The target is a DUF2778 domain-containing protein from Betaproteobacteria.

Target sequence: MPDWGYEQSTGNLYRDGVVVAPVAQGYSGYGSGKNNPDMQAASDLGPIPVGEYSIGPMVELHGGQVKNAVTLTPSPANQMFGRTGFFCHGDSNDHPGEASQGCIIIKELAIRQQMAASAPAILRVVRGP

Starting binder: SREESTLRGIREGMRQAGLSEAEQDEAMELIERLGYERFMRLARESKNLEELLAAVRREVEKQ

Computed backbone of the complex, before any changes:
């Protein structure tokens, strides 16, 4: 059983099968691809692809523009469609709801801290309803 | 290339949404006529695939 679960279509995050952040409204993908499982193969638009990911340490991205990003390393068994560079990080202050080109967005830092602290742990991404 | 990868993903999305091969071919032709940069702008602005394809058709018709 995976330690964490994420649903592409709803943006729901689960810990041990229990939804963690329904109020926080997670999301993955951009524009026409945002929370759209049918577009998971589309680079820069689709959500994080279905599969298993190893949760790793927090890192800083884009020269410090994005702090507290949780690394998500895809299992070799995943179909990634040639897409790379997946993390879970916070939302944009300037453009809320538009911070992802495939990364999982979870606004709450405390939840991202729990994810990183759970390592070594597995996140399973599924299509959702 | 990244452009090729994105367009391949868009076509796959159309297939997953139930569009026929003929519908996919037509949409891809419209996207080619519009050009990648304009298409991507519409893709980022649209809320879903249906809106995107409608926006592409409208934009091509203006040309």
């Amino acid at each position: 059983m995976p330690d964490w679960g994420y649903e592409q279509s709803t943006g729901n995050l689960y810990r041990d099968g229990v939804v963690v952040a329904p109020v926080a409204q997670g999301y993955s993908g951009y524009g026409s691809g945002k929370n759209n499982p049918d577009m998971q193969a589309a680079s820069d638009l689709g959500p994080i692809p279905v599969g298993e990911y190893s949760i790793g340490p927090m890192v800083e991205l884009h020269g410090g523009q994005v702090k507290n990003a949780v690394t998500l390393t895809p299992s070799p068994a995943n179909q990634m469609f040639g897409r790379t560079g997946f993390f879970c990080h916070g939302d944009s202050n300037d453009h809320p709801g538009e911070a992802s080109q495939g990364c999982i967005i979870i606004k709450e830092l405390a939840i991202r801290q729990q994810m990183a602290a759970s390592a070594p742990a597995i996140l399973r991404v599924v299509r959702g309803p | 290339s990244r452009e090729e990868s994105t367009l391949r993903g868009i076509r796959e999305g159309m297939r997953q949404a139930g569009l026929s091969e003929a519908e996919q071919d037509e949409a891809m032709e419209l996207i080619e006529r519009l050009g990648y940069e304009r298409f991507m702008r519409l893709a980022r602005e649209s809320k879903n695939l249906e809106e995107l394809l409608a926006a592409v058709r409208r934009e091509v018709e203006k040309q």

All structures and binding changes here are computed predictions, and none has been confirmed by measurement.

## Round 1: Thr6

Is it true that p.Thr6Ile would leave binding to the target unaffected?

Result: No, predicted binding drops sharply.

Thr6, in the binder's first helix, hydrogen bonds to the backbone of target Ser43. Isoleucine is nonpolar and larger, and its bulk may fit poorly here. The variant cannot be placed reliably on the target, so that remains an inference. We keep the starting design.

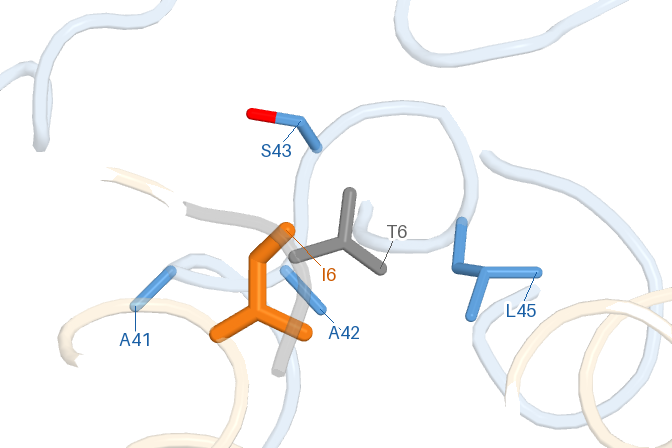
The p.Thr6Ile site with target Ala41, Ala42, Ser43 and Leu45, showing the old side chain in gray, the new in orange and target residues in blue. Dashes in these pictures mark polar contacts in a single prediction; some don't hold up in repeat predictions, and the text doesn't count them.

## Round 2: Ala43 and Leu52

What impact do p.Ala43Pro and p.Leu52Val together have on binding strength?

Result: Predicted strength decreases greatly.

Binder Ala43, in helix 3, hydrogen bonds through its backbone to target Ser32 and rests against target Leu45. Binder Leu52, in helix 4, also meets that serine. Proline could distort the bonding backbone, and valine may be too short, but no dependable complex emerges and we cannot divide the blame.

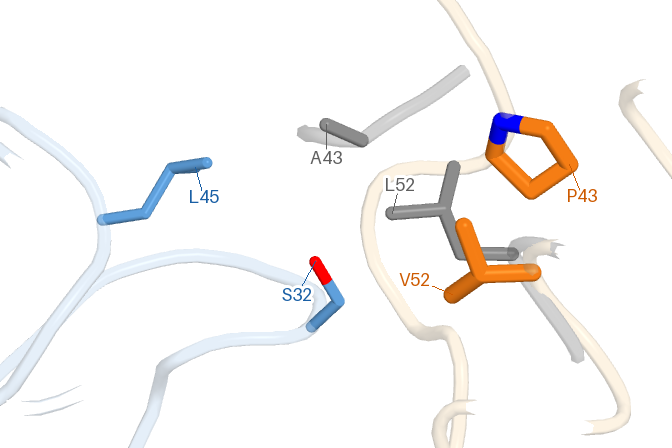
The p.Ala43Pro, p.Leu52Val variant laid onto the earlier pose, with target Ser32 and Leu45.

## Round 3: Ala43

Does p.Ala43Ser favor or disfavor binding?

Result: It strongly disfavors predicted binding.

Serine adds only a hydroxyl, yet the binder's position on the target becomes uncertain. Alanine's methyl group suits the nonpolar target Leu45, and a hydroxyl there might give up water without finding a new partner. Serine also supports a helix less well.

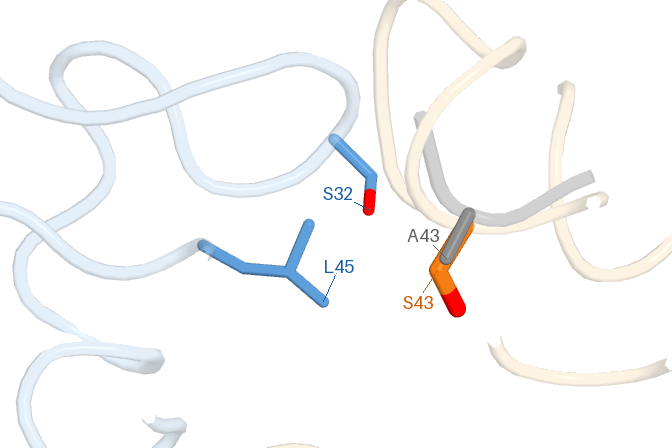
The p.Ala43Ser site with target Ser32 and Leu45.

## Round 4: Gly9

Is binding diminished in the p.Gly9Ala variant?

Result: Yes, computed binding is greatly diminished.

Binder Gly9, in helix 1, just grazes target Ala41 and Ala42. With alanine there is no trustworthy bound structure. A light contact need not mean spare room: glycine may let the helix approach this target loop more closely than even a methyl group allows.

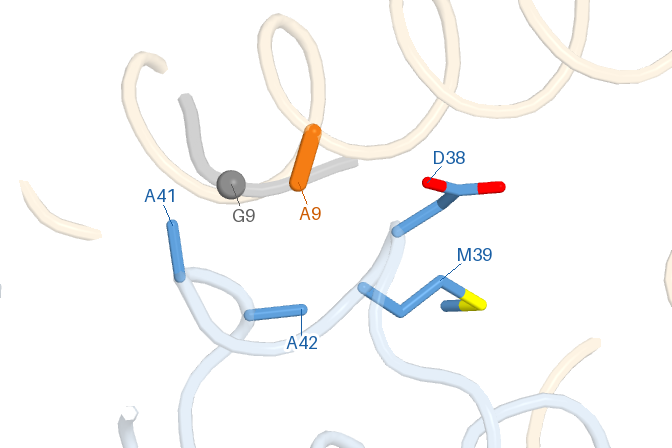
The p.Gly9Ala site with target Asp38, Met39, Ala41 and Ala42.

## Round 5: Ala43

Is the p.Ala43Lys variant predicted to bind more strongly?

Result: No, it is predicted to bind far more weakly.

Lysine brings a long, charged side chain to where alanine sits against target Ser32 and Leu45, and its own contacts cannot be established. Together with the serine and proline variants, this suggests that the site prefers a small, nonpolar residue that is comfortable in a helix.

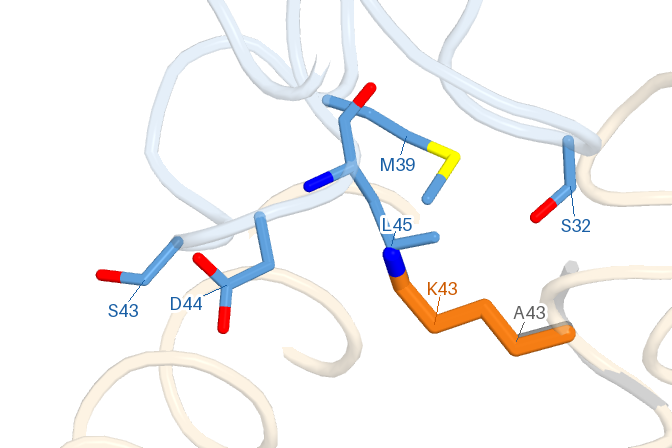
The p.Ala43Lys variant laid onto the earlier pose, with target Ser32, Met39, Ser43, Asp44 and Leu45.

## Round 6: Asn48

Is it true that p.Asn48Tyr would leave binding unaffected?

Result: No, modelled binding falls steeply.

Asn48 lies in a binder loop and only brushes target Ser32. The tyrosine variant has no reliable placement, and so faint an original contact does not explain the loss. Perhaps the ring crowds the target or changes the loop's shape.

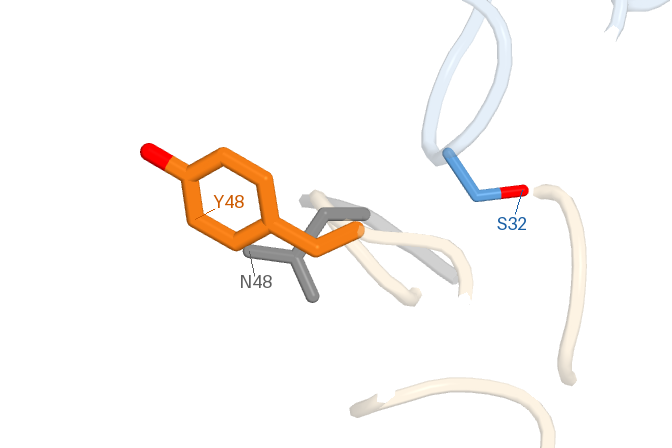
The p.Asn48Tyr site with target Ser32.

## Round 7: Ile10

How does p.Ile10Arg affect binding strength?

Result: Predicted strength decreases sharply.

Binder Ile10, in helix 1, lightly touches target Met39, Ala42 and Leu45, all nonpolar. Arginine leaves the bound arrangement in doubt. Burying a charge among these residues would probably be costly, since none of their side chains can compensate for it.

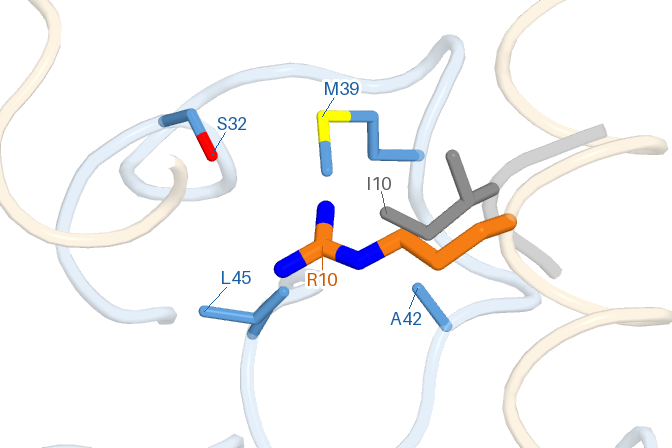
The p.Ile10Arg variant laid onto the earlier pose, with target Ser32, Met39, Ala42 and Leu45.

## Round 8: Thr6 and Asn48

Do p.Thr6Tyr and p.Asn48His together favor or disfavor binding?

Result: They disfavor predicted binding, and the starting design remains the best design so far.

Rings replace both the threonine bonded to target Ser43 and the asparagine near target Ser32. Either could cause crowding, but the new contacts are too uncertain to say which, or why the loss is milder than in the earlier rounds at these positions.

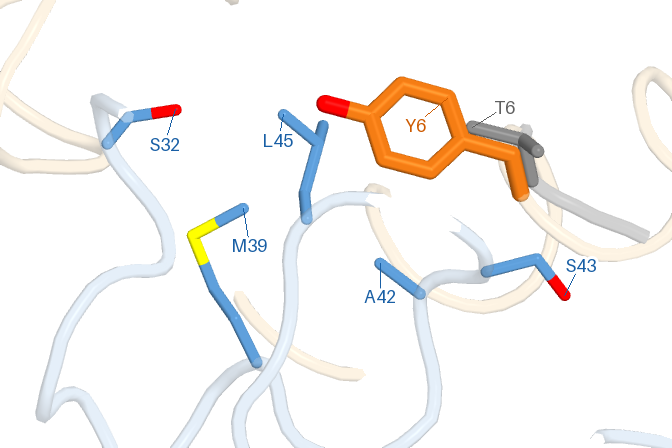
The p.Thr6Tyr substitution laid onto the earlier pose, with target Ser32, Met39, Ala42, Ser43 and Leu45.

## Round 9: Thr6 and Lys47

Is binding diminished in the variant with p.Thr6Val and p.Lys47Leu?

Result: No, predicted binding is greatly enhanced. This becomes the best design so far, and both substitutions carry forward.

Binder Val6 gives up threonine's hydrogen bond and instead nestles against target Ser43, while binder Ile10 now settles onto target Met39. In the binder loop, Leu47 skims target Gly31 and Ser32 just as lysine does.

Valine is nearly threonine's size, unlike isoleucine or tyrosine, so it may supply a nonpolar surface without crowding. Because the two substitutions arrive together, however, neither can claim the gain.

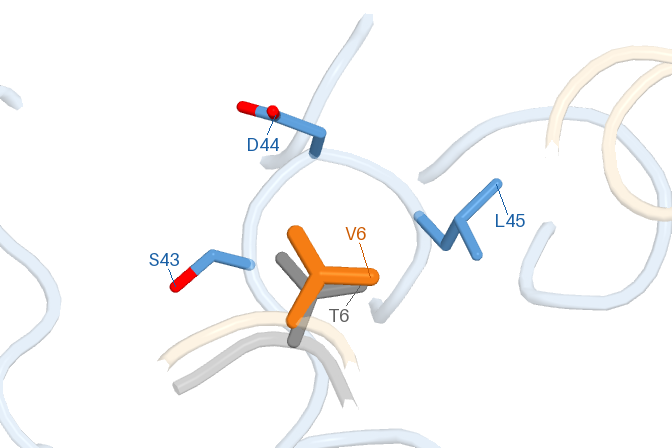
The p.Thr6Val site with target Ser43, Asp44 and Leu45.

## Round 10: Glu12

Is the p.Glu12Tyr variant predicted to bind more strongly?

Result: Yes, stronger binding is predicted, and Tyr12 joins Val6 and Leu47 in the best design so far.

Binder Glu12, in helix 1, lies against target Ala41. Tyrosine keeps that contact and also reaches target Phe81. An aromatic ring suits these nonpolar neighbors better than a carboxylate does, and the broader packing probably accounts for the gain.

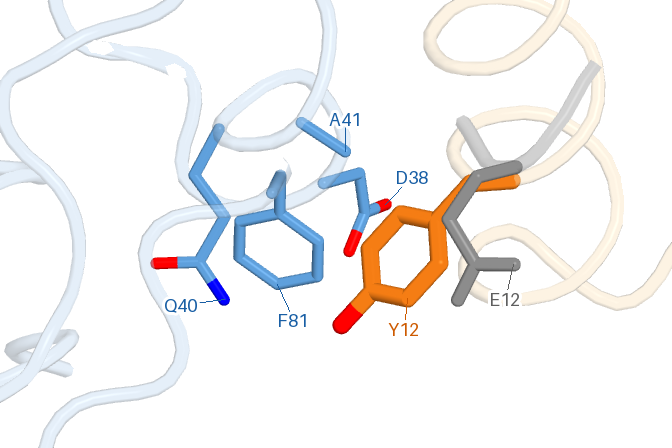
The p.Glu12Tyr site with target Asp38, Gln40, Ala41 and Phe81.

## Round 11: Lys62

Is it true that p.Lys62Arg would leave binding unaffected?

Result: Yes, predicted binding is essentially unaffected, and the substitution is not kept.

At this position in binder helix 4, neither residue makes a lasting contact with the target. Exchanging one positive side chain for another away from the interface would be expected to matter little.

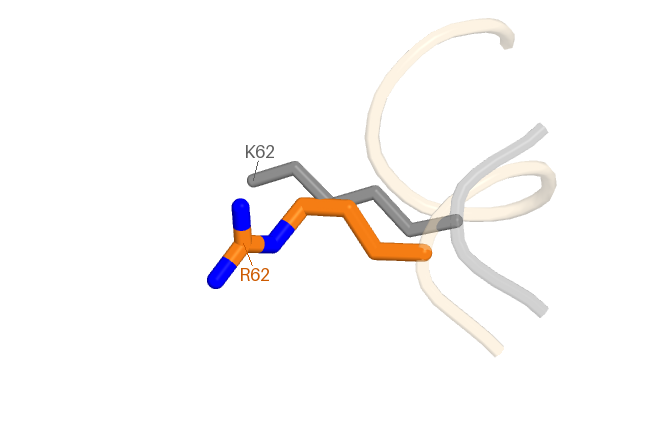
The p.Lys62Arg site, with no target residue near enough to draw.

## Round 12: Gly13 and Lys62

What is the impact of p.Gly13Ser with p.Lys62Arg?

Result: Computed binding strength decreases greatly.

Binder Gly13, in helix 1, makes only glancing contact with target Asp38. Serine gains a hydrogen bond to that residue's backbone, but binder Gln16 loses its packing against target Asp38, as does binder Leu52 against target Ser32.

Since p.Lys62Arg alone changes little, serine is the likely cause, perhaps by nudging the binder out of position. A new hydrogen bond can cost more elsewhere than it earns.

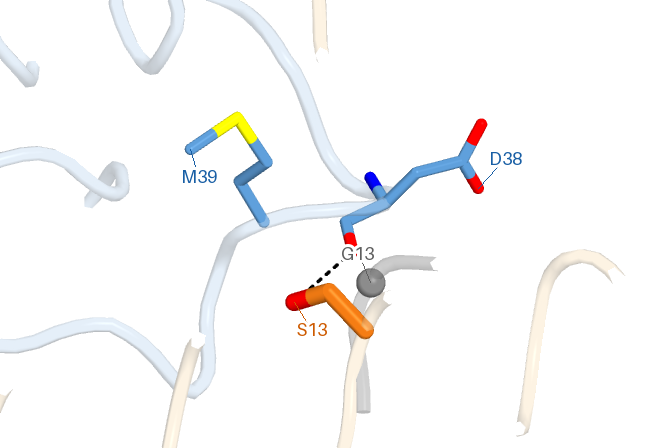
The p.Gly13Ser site with target Asp38 and Met39.

## Round 13: Gly13 and Arg41

Does pairing p.Gly13Ser with p.Arg41Glu favor or disfavor binding?

Result: It strongly disfavors modelled binding.

Binder Arg41, in helix 3, has no persistent target contact, while Gly13 sits beside target Asp38. This variant yields no convincing complex. Serine is again a suspect, although reversing the charge at binder position 41 could also contribute.

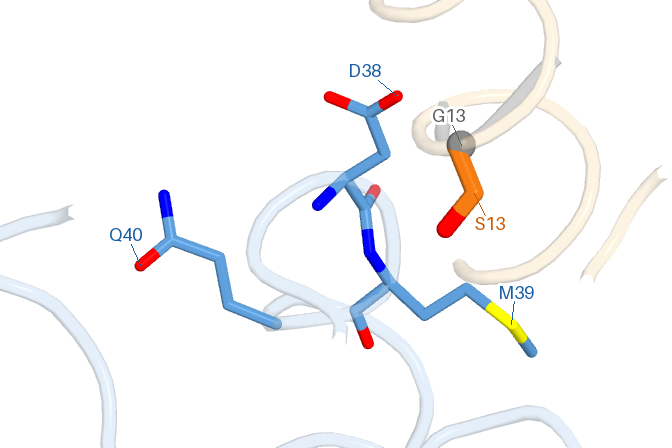
The p.Gly13Ser substitution laid onto the earlier pose, with target Asp38, Met39 and Gln40.

## Round 14: Ser5

Is binding diminished in the p.Ser5Glu variant?

Result: Yes, predicted binding is diminished.

Binder Ser5, in helix 1, hydrogen bonds to target Ser43, whereas glutamate hardly touches it. The lost bond is the simplest explanation: a short hydroxyl side chain seems to fit this spacing better than a long, charged one.

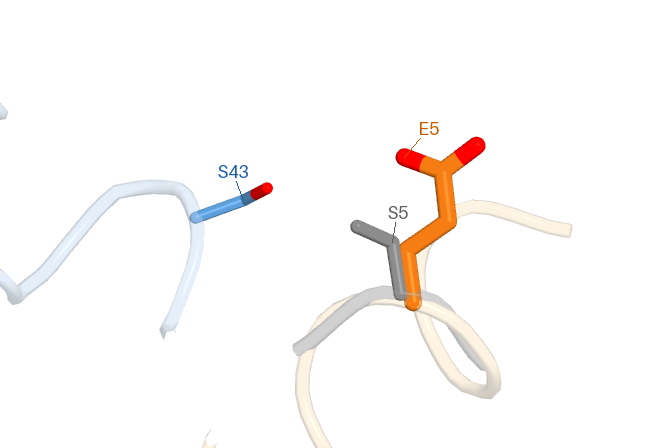
The p.Ser5Glu site with target Ser43.

## Round 15: Ser5 and Gly13

Is the variant with p.Ser5Glu and p.Gly13Ser predicted to bind more strongly?

Result: No, it is predicted to bind more weakly than the best design so far.

Binder Ser13 now presses against target Met39, and binder Ile10 against target Ala42. But the hydrogen bond to target Ser43 goes, along with the packing of binder Gln16 and Leu52. The losses apparently outweigh the gains, though the contacts do not explain why this pair suffers less than the other Ser13 variants.

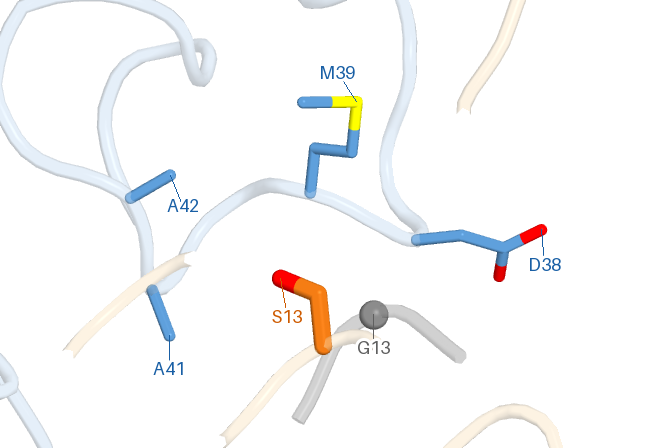
The p.Gly13Ser site with target Asp38, Met39, Ala41 and Ala42.

## Round 16: Gly13 and Glu45

Is it true that p.Gly13Ser with p.Glu45Arg would leave binding unaffected?

Result: No, predicted binding drops sharply.

Binder position 45, in helix 3, holds no steady contact before or after. Ser13 brushes target Asp38, Met39 and Ala41, and binder Ile10 gains packing against target Ala42, yet binder Gln16 and Leu52 again lose theirs. The recurrence of these losses with different partner substitutions suggests that the serine disturbs the fit.

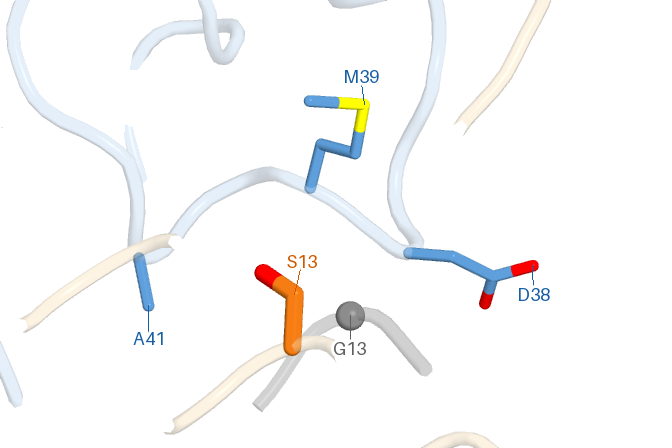
The p.Gly13Ser site with target Asp38, Met39 and Ala41.

## Round 17: Ser5 and Gln16

What do p.Ser5Leu and p.Gln16Asn together do to binding strength?

Result: Predicted strength decreases greatly.

Binder Leu5 trades the hydrogen bond to target Ser43 for faint contacts with target Ala41, Ser43, Phe81 and Gly82. Farther along helix 1, the shorter Asn16 still rests on target Asp38. The missing bond plausibly matters, as with glutamate, but we cannot separate the two substitutions.

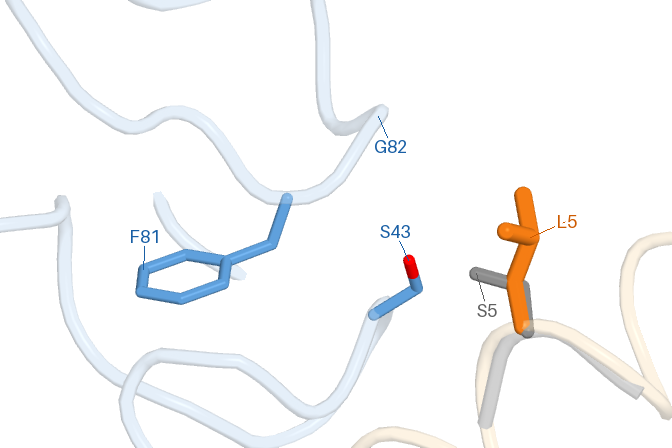
The p.Ser5Leu site with target Ser43, Phe81 and Gly82.

## What does this target want?

The best design overall comes from round 10. It carries p.Thr6Val, p.Glu12Tyr and p.Lys47Leu, has a confidently modelled interface, and is predicted to bind far better than the start.

Final binder: SREESVLRGIRYGMRQAGLSEAEQDEAMELIERLGYERFMRLARESLNLEELLAAVRREVEKQ

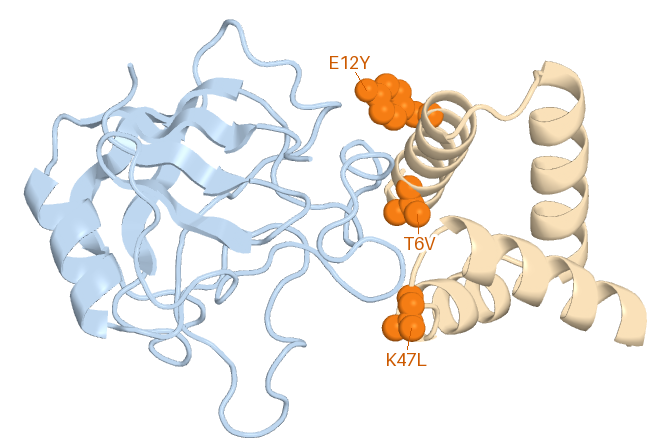
The final complex, with the target in pale blue, the binder in pale orange and the side chains changed from the start as orange spheres.

The predictions favor a close fit against the target's loops. On binder helix 1, they favor a short hydrogen-bonding Ser5 and a compact Val6 at target Ser43, a nonpolar Ile10 at target Met39, and an aromatic Tyr12 at target Ala41 and Phe81. The evidence for Val6 is shared with binder Leu47. Glycine is preferred at binder positions 9 and 13, probably because space is tight.

On binder helix 3, they favor the small Ala43, which touches target Leu45 and, like binder Ser46 in the following loop, forms a backbone hydrogen bond with target Ser32. Other binder residues complete the interface without having been varied alone: positive Arg2 forms a salt bridge with target Asp44, Gln16 lies against target Asp38, Arg44 against target Tyr30, and nonpolar Met40 and Leu52 against target Leu45 and Ser32, respectively.

In the binder, the predictions argue against charge at positions 10 and 43, side chains larger than valine at 6, rings at 48, and giving up the Ser5 hydrogen bond. They also warn against treating a light contact as free space, or judging a new contact without checking what is lost elsewhere.